# Reading an antibody interface with glutaredoxin-3

The binder covers a surface of glutaredoxin-3, from Enterobacterales, made up of one helix, the loop that follows it and part of a second helix nearby. It is an antibody Fv, with the heavy chain lying mainly along the first of these helices and the light chain over the loop and the second. All structures and outcomes described here are a model's predictions, and none has been verified by measurement.

Target sequence: MANIEIYTKATCPFCHRAKALLNSKGAAFSEIAIDGDNVKREAMIARSGRTTVPQIFIDGPTYWRL

Starting binder: VH: QVQLVQSGAEVKKPGSSVKVSCKASGYTFTNSAINWVRQAPGQGLEYLGIIAFLSGETNYNEKFKGRVTITADKSTSTAYMELSSLRSEDTAVYYCARTYYDDDYPDGPFDVWGQGTMVTVSS VL: DVVMTQSPLSLPVTLGQPASISCRSSQSLVDFNGDNLLYWFQQRPGQSPRRLIYQASNRSSGVPDRFSGSGSGTDFTLKISRVEAEDVGVYYCMQGLQLPVTFGQGTKLEIK

Binder residues carry H: for the heavy chain or L: for the light chain, and target residues have no prefix. Numbering is sequential along each chain. Each mutant is made from the current lead and compared with it, beginning with the starting binder.

## Mutant 1

Q: In CDR-L1, L:Asn33 rests against Phe14 and hydrogen-bonds to the Val53 backbone. Is L:Asn33Trp expected to increase affinity?

A: No, a decrease is expected. The model cannot place this mutant confidently, but a bulky indole probably fails to reproduce the small amide's hydrogen bond.

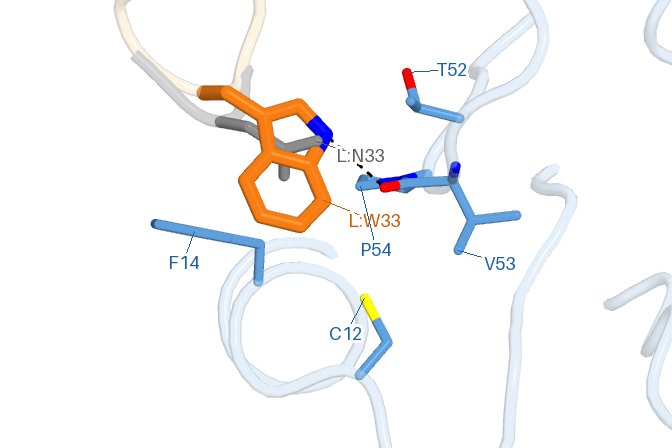
L:Asn33Trp near Phe14, Val53 and Pro54, with the old side chain gray, the new one orange and target residues blue. Dashes in these pictures mark polar contacts in a single prediction; the discussion ignores those that don't recur across predictions.

## Mutant 2

Q: Next door, L:Phe32 lies against Ala18, Leu21 and Pro54. Is L:Phe32Leu worth synthesizing for tighter binding?

A: Probably not; predicted binding is about the same, so the lead stays. The new contacts are uncertain, though leucine may be hydrophobic enough to stand in on this nonpolar patch.

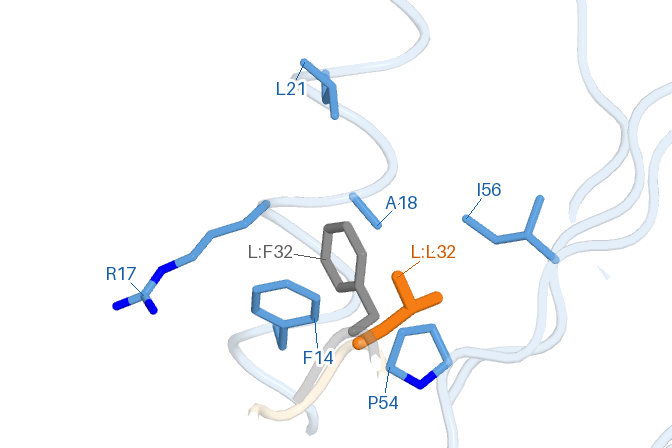
L:Phe32Leu beside Ala18, Leu21 and Pro54.

## Mutant 3

Q: H:Glu57, in CDR-H2, touches Ala43 on the helix. Does H:Glu57Trp affect predicted binding?

A: It seems to: binding weakens in the model. No reliable pose emerges, but tryptophan may be too large to sit so close to the helix.

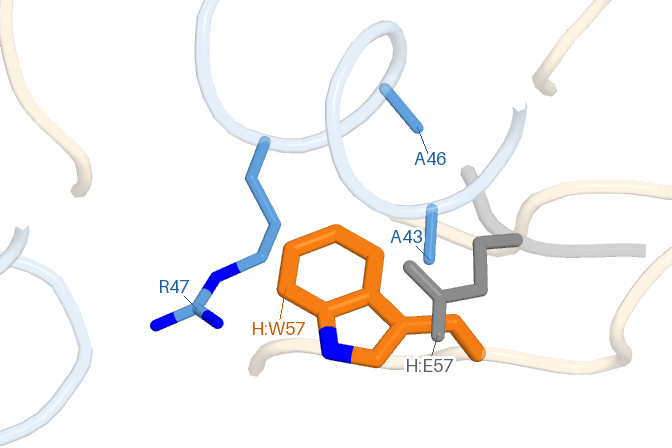
H:Glu57Trp with Ala43, Ala46 and Arg47.

## Mutant 4

Q: L:Phe32 meets Ala18, Leu21 and Pro54, while L:Leu99 in CDR-L3 meets Ser48 and Gly49. Is predicted binding better with L:Phe32Trp and L:Leu99Glu together?

A: No, it is predicted to be worse, with an uncertain pose. Putting a charge against the loop could be costly, but this pair cannot show which mutation is responsible.

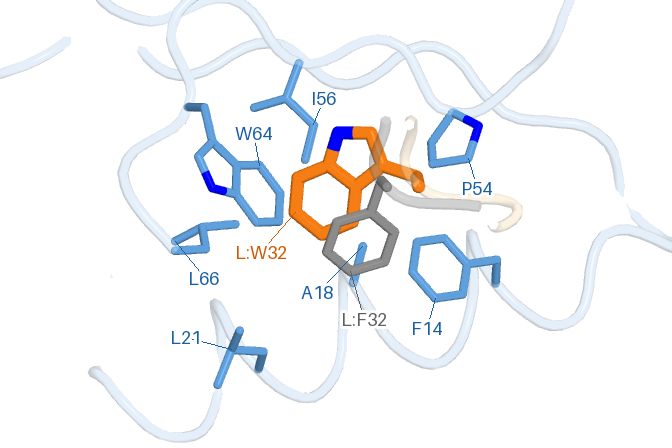
L:Phe32Trp among Ala18, Leu21, Pro54 and Trp64.

## Mutant 5

Q: L:Leu37, in CDR-L1, leans on Arg50. True or false: L:Leu37Met would cost some binding.

A: False; binding is predicted to hold about level, and the lead is unchanged. The geometry is unresolved, but one uncharged side chain presumably offers the arginine much the same as the other.

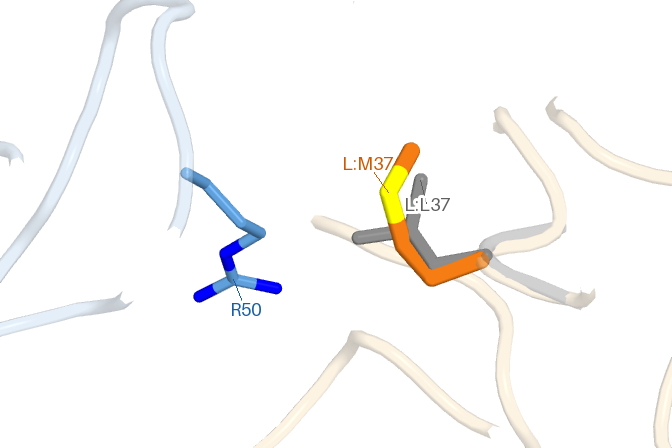
L:Leu37Met next to Arg50.

## Mutant 6

Q: H:Glu57 touches Ala43, and L:Leu99 touches Ser48 and Gly49. Are H:Glu57Ile and L:Leu99Met together expected to increase affinity?

A: Yes, an increase is expected, and both enter the current lead. H:Ile57 keeps the Ala43 contact, and L:Met99 keeps Ser48. H:Ile50 and H:Asn59 now press on Ala46, and L:Phe32 gains a backbone hydrogen bond to Tyr63, although H:Leu54 stops packing against Glu42. Medium-sized nonpolar side chains may seat the helix better, but neither mutation can be credited alone.

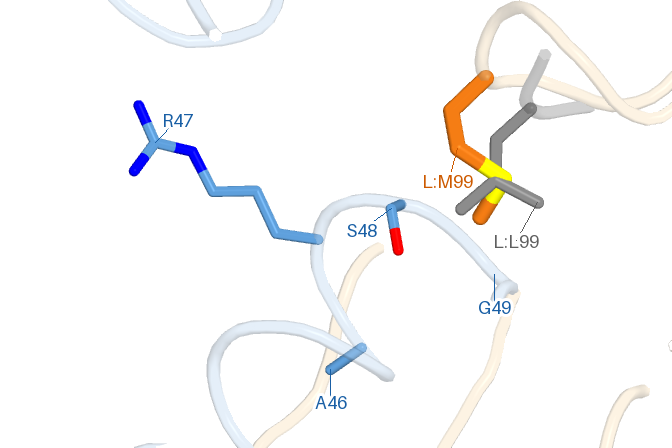
L:Leu99Met beside Arg47, Ser48 and Gly49.

## Mutant 7

Q: H:Pro106, in CDR-H3, sits against Thr52. Is H:Pro106Asp worth making for tighter binding?

A: No, it is predicted to bind worse. Aspartate keeps Thr52 and hydrogen-bonds to Thr51, but L:Phe32 loses its bond to Tyr63 and L:Leu97 its packing there. Proline's rigidity may matter more than the added bond.

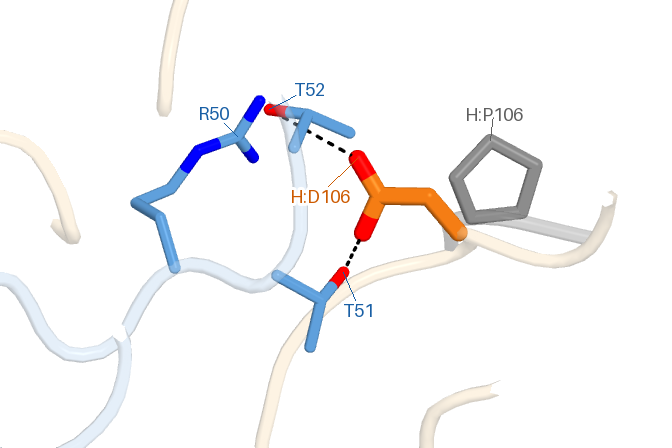
H:Pro106Asp with Arg50, Thr51 and Thr52.

## Mutant 8

Q: L:Gln98, in CDR-L3, hydrogen-bonds to the Tyr63 backbone. Does L:Gln98Trp affect modelled binding?

A: Apparently so: predicted binding weakens. Tryptophan lies against Tyr63 without making that bond, which suggests that packing is a poor substitute here.

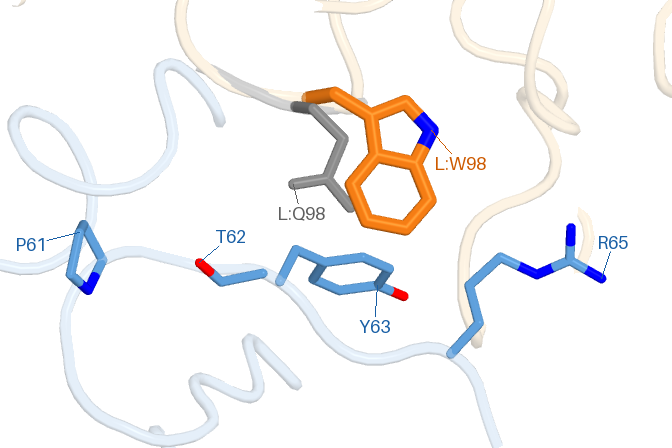
L:Gln98Trp near Pro61, Tyr63 and Arg65.

## Mutant 9

Q: H:Ala52, in CDR-H2, is tucked against Glu42. Is modelled binding better with H:Ala52Met?

A: No, the prediction is worse. There is no dependable structure to inspect, but a longer side chain could crowd the helix.

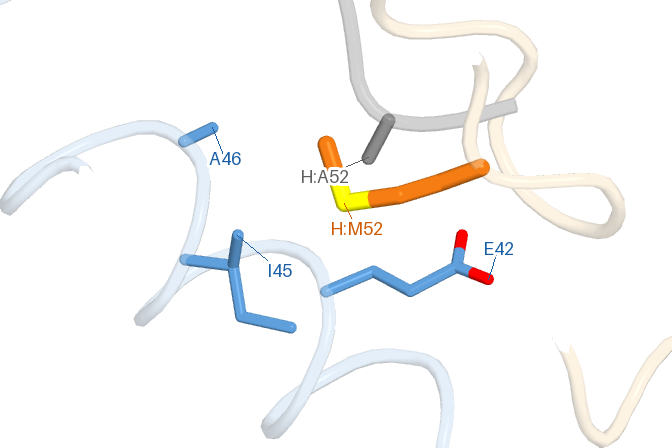
H:Ala52Met facing Glu42, Ile45 and Ala46.

## Mutant 10

Q: H:Asn59, in CDR-H2, touches Ala46 and hydrogen-bonds to the backbone of Ala46 and Arg47. True or false: H:Asn59Gln would cost some binding.

A: True, and the predicted loss is large. The pose is uncertain, but one extra methylene probably carries the amide out of line with its backbone partners.

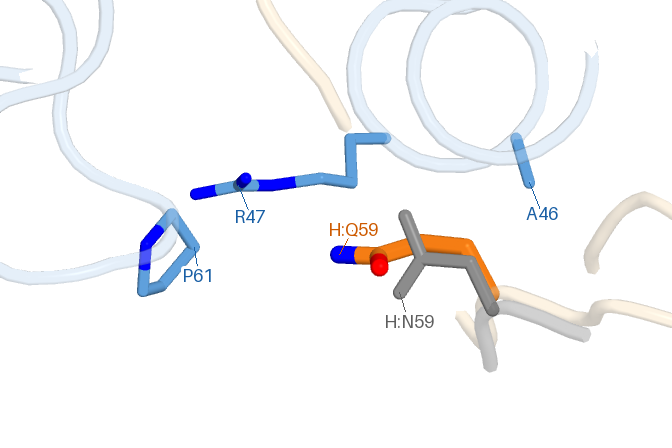
H:Asn59Gln with Ala46, Arg47 and Pro61.

## Mutant 11

Q: In the current lead, L:Phe32 contacts Phe14, Arg17, Ala18, Leu21 and Pro54, with a backbone hydrogen bond to Tyr63. Is L:Phe32Glu expected to increase affinity?

A: No, a large decrease is expected. The model settles on no clear arrangement, though burying a carboxylate in this mostly hydrophobic patch is likely to be unfavorable.

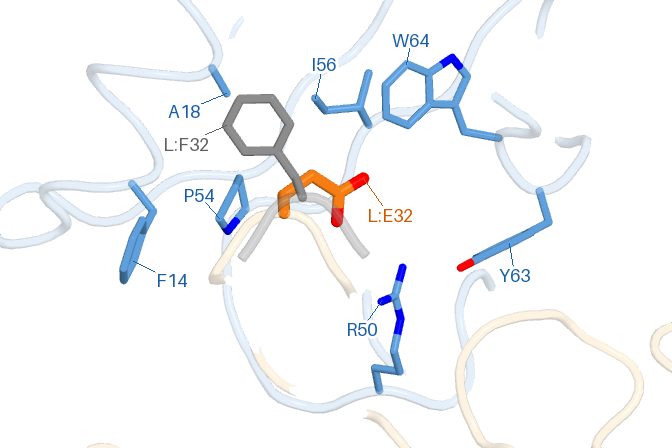
L:Phe32Glu among Phe14, Ala18, Pro54 and Tyr63.

## Mutant 12

Q: H:Phe53, in CDR-H2, only grazes Glu42. Is H:Phe53Ala worth synthesizing for tighter binding?

A: Yes, likely so: predicted binding improves, and this becomes the current lead. Alanine also just brushes Glu42, while H:Leu54 regains its packing there. That packing returns in mutants 7 and 8 too, so the contacts do not explain the gain.

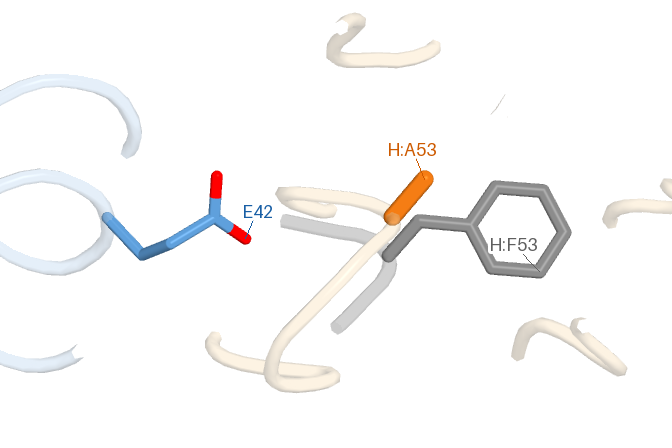
H:Phe53Ala near Glu42.

## Mutant 13

Q: L:Phe32 now contacts Arg17, Ala18, Leu21, Pro54, Ile56 and Leu66, and L:Leu37 leans on Arg50. Do L:Phe32Trp and L:Leu37Asp together affect predicted binding?

A: They seem to: modelled binding improves, and both join the current lead. L:Trp32 leaves Arg17 but extends its packing to Tyr63 and Trp64 and hydrogen-bonds to the Trp64 backbone. L:Asp37 adds a salt bridge with Arg50. Either could contribute, and the contrast with mutant 4 suggests that any benefit from tryptophan depends on the changes accompanying it.

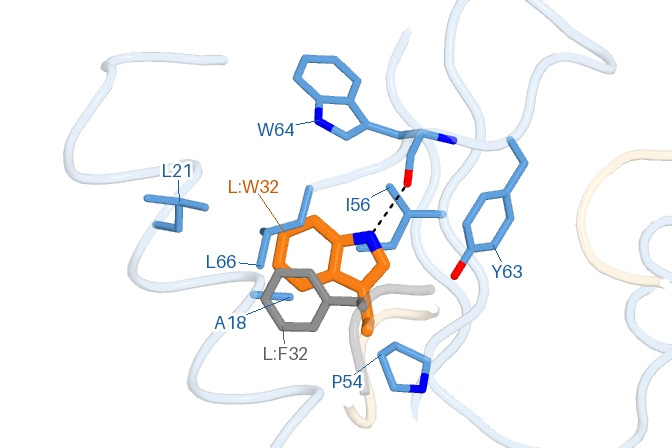
L:Phe32Trp among Leu21, Pro54, Tyr63 and Trp64.

## Mutant 14

Q: L:Asp37 forms a salt bridge with Arg50. Is predicted binding better with the reversal L:Asp37Leu?

A: No, it is predicted to be far worse. Leucine still touches Arg50, but the bridge disappears, as does a second one from L:Asp31. This mutant isolates position L:37 and points to its negative charge as important.

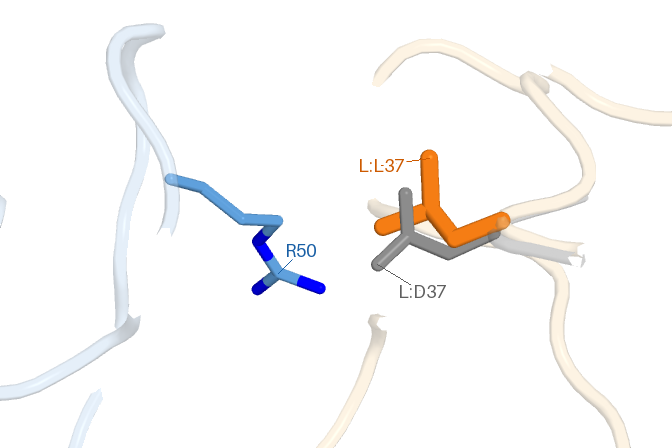
L:Asp37Leu next to Arg50.

## Mutant 15

Q: H:Thr58 in CDR-H2 scarcely reaches Ala46, and L:Asp31 in CDR-L1 pairs with the charge of Arg50. True or false: H:Thr58Val with L:Asp31Phe would cost some binding.

A: True, a large loss is predicted. H:Val58 remains marginal, while L:Phe31 lies against Arg50 and Gln55 with no salt bridge. L:Trp32 and L:Asn33 lose their hydrogen bonds to the Trp64 and Val53 backbones. The light-chain mutation looks the likelier cause, though it is not tested alone.

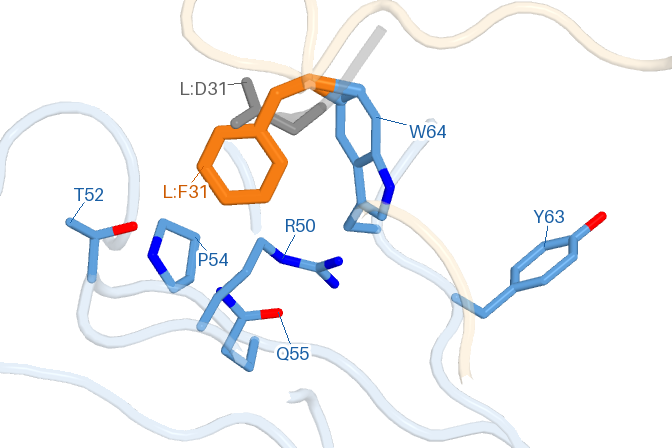
L:Asp31Phe with Arg50, Gln55 and Tyr63.

## Mutant 16

Q: H:Thr99, in CDR-H3, makes only glancing contact with Gly49 and Thr51. Is H:Thr99Leu expected to increase affinity?

A: Yes, an increase is expected, making this the current lead. Leucine packs against Arg50 and Thr51, probably filling space that threonine leaves open, although H:Leu54 again loses its packing with Glu42.

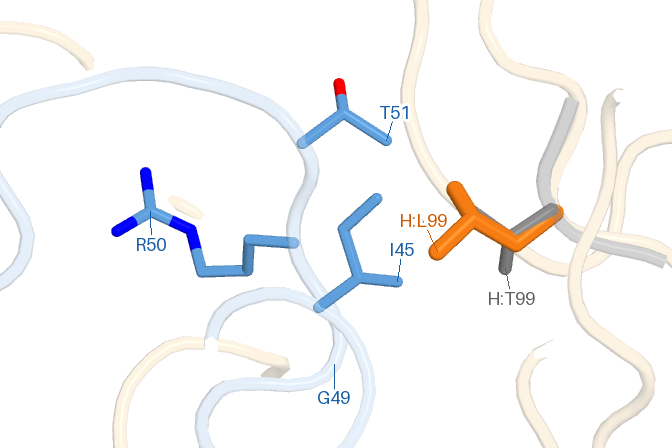
H:Thr99Leu beside Gly49, Arg50 and Thr51.

## Mutant 17

Q: H:Ile50, in CDR-H2, rests on Ala46. Is H:Ile50Asp worth making for tighter binding?

A: No, it is predicted to bind far worse. Its contacts cannot be assigned with confidence, but aspartate would probably strand a charge against the alanine's methyl group.

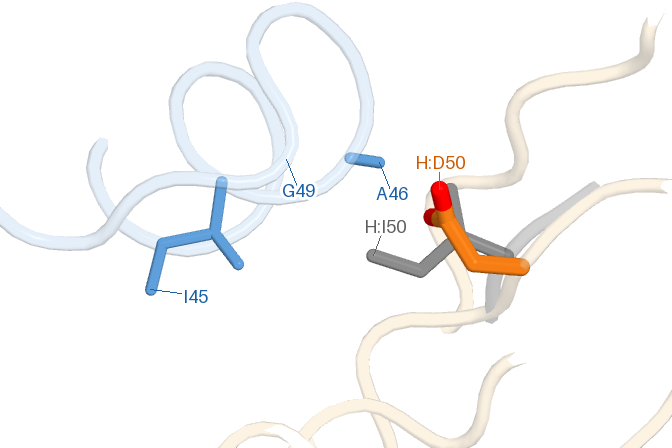
H:Ile50Asp, laid onto the current lead's pose, near Ile45, Ala46 and Gly49.

## Mutant 18

Q: H:Ala52 touches Glu42, while L:Trp32 covers the hydrophobic patch and bonds to the Trp64 backbone. Do H:Ala52Met and L:Trp32Phe together affect predicted binding?

A: They seem to: modelled binding weakens greatly. H:Met52 reaches Ile45 and Ala46 as well as Glu42, but H:Ile50, H:Ser55 and H:Ile57 each lose packing on that helix. L:Phe32 touches only Phe14, Pro54 and Leu66, without the hydrogen bond. Crowding by methionine would fit mutant 9, and the smaller ring may add to the loss, but their shares cannot be separated.

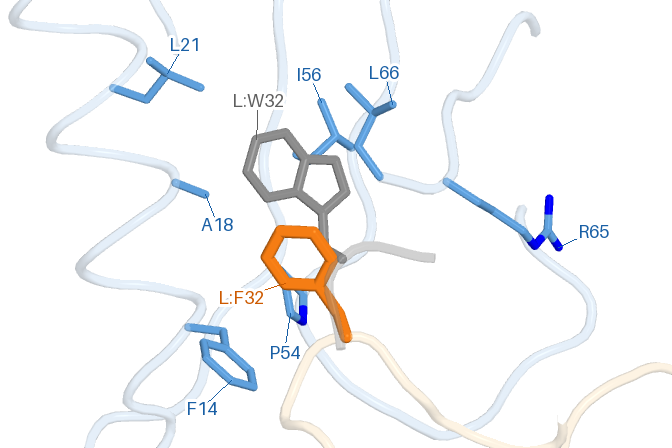
L:Trp32Phe among Phe14, Pro54 and Leu66.

## What this target wants from a binder

The best design overall is mutant 16, predicted to bind far better than the start, with a confidently modelled interface. It carries H:Phe53Ala, H:Glu57Ile, H:Thr99Leu, L:Phe32Trp, L:Leu37Asp and L:Leu99Met.

Final binder: VH: QVQLVQSGAEVKKPGSSVKVSCKASGYTFTNSAINWVRQAPGQGLEYLGIIAALSGITNYNEKFKGRVTITADKSTSTAYMELSSLRSEDTAVYYCARLYYDDDYPDGPFDVWGQGTMVTVSS VL: DVVMTQSPLSLPVTLGQPASISCRSSQSLVDWNGDNDLYWFQQRPGQSPRRLIYQASNRSSGVPDRFSGSGSGTDFTLKISRVEAEDVGVYYCMQGLQMPVTFGQGTKLEIK

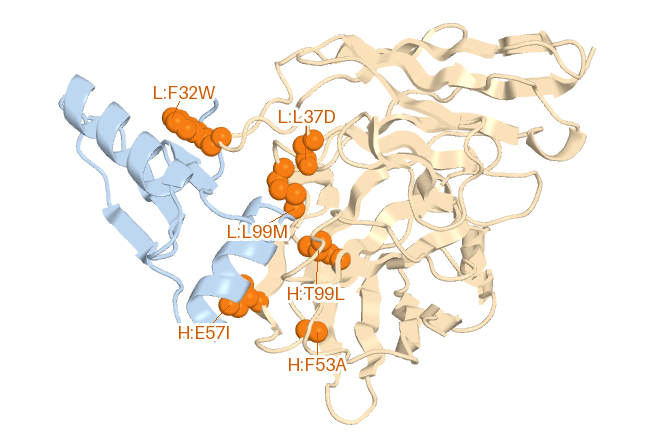
The final complex, with the target pale blue, the binder pale orange and side chains that differ from the start as orange spheres.

Around Arg50, the predictions favor negative charge from L:Asp37 and probably L:Asp31, with nonpolar packing along that loop from H:Leu99 and H:Pro106. On the patch around Ala18, Leu21 and Pro54, they favor a hydrophobic residue at L:32, where tryptophan can also bond to the Trp64 backbone.

Along the helix bearing Glu42 and Ala46, they favor a small H:Ala52 and a nonpolar H:Ile50. H:Ile57 and L:Met99 are supported only as a pair, and H:Tyr101 packs and hydrogen-bonds here but is never varied. Where the target offers its backbone, the model prefers the amides L:Asn33, L:Gln98 and H:Asn59, the last at exactly that length.

The predictions argue against acidic residues at H:50, H:106 and L:32, against tryptophan at L:33, L:98 and H:57, against methionine at H:52, and against giving up the salt bridges to Arg50.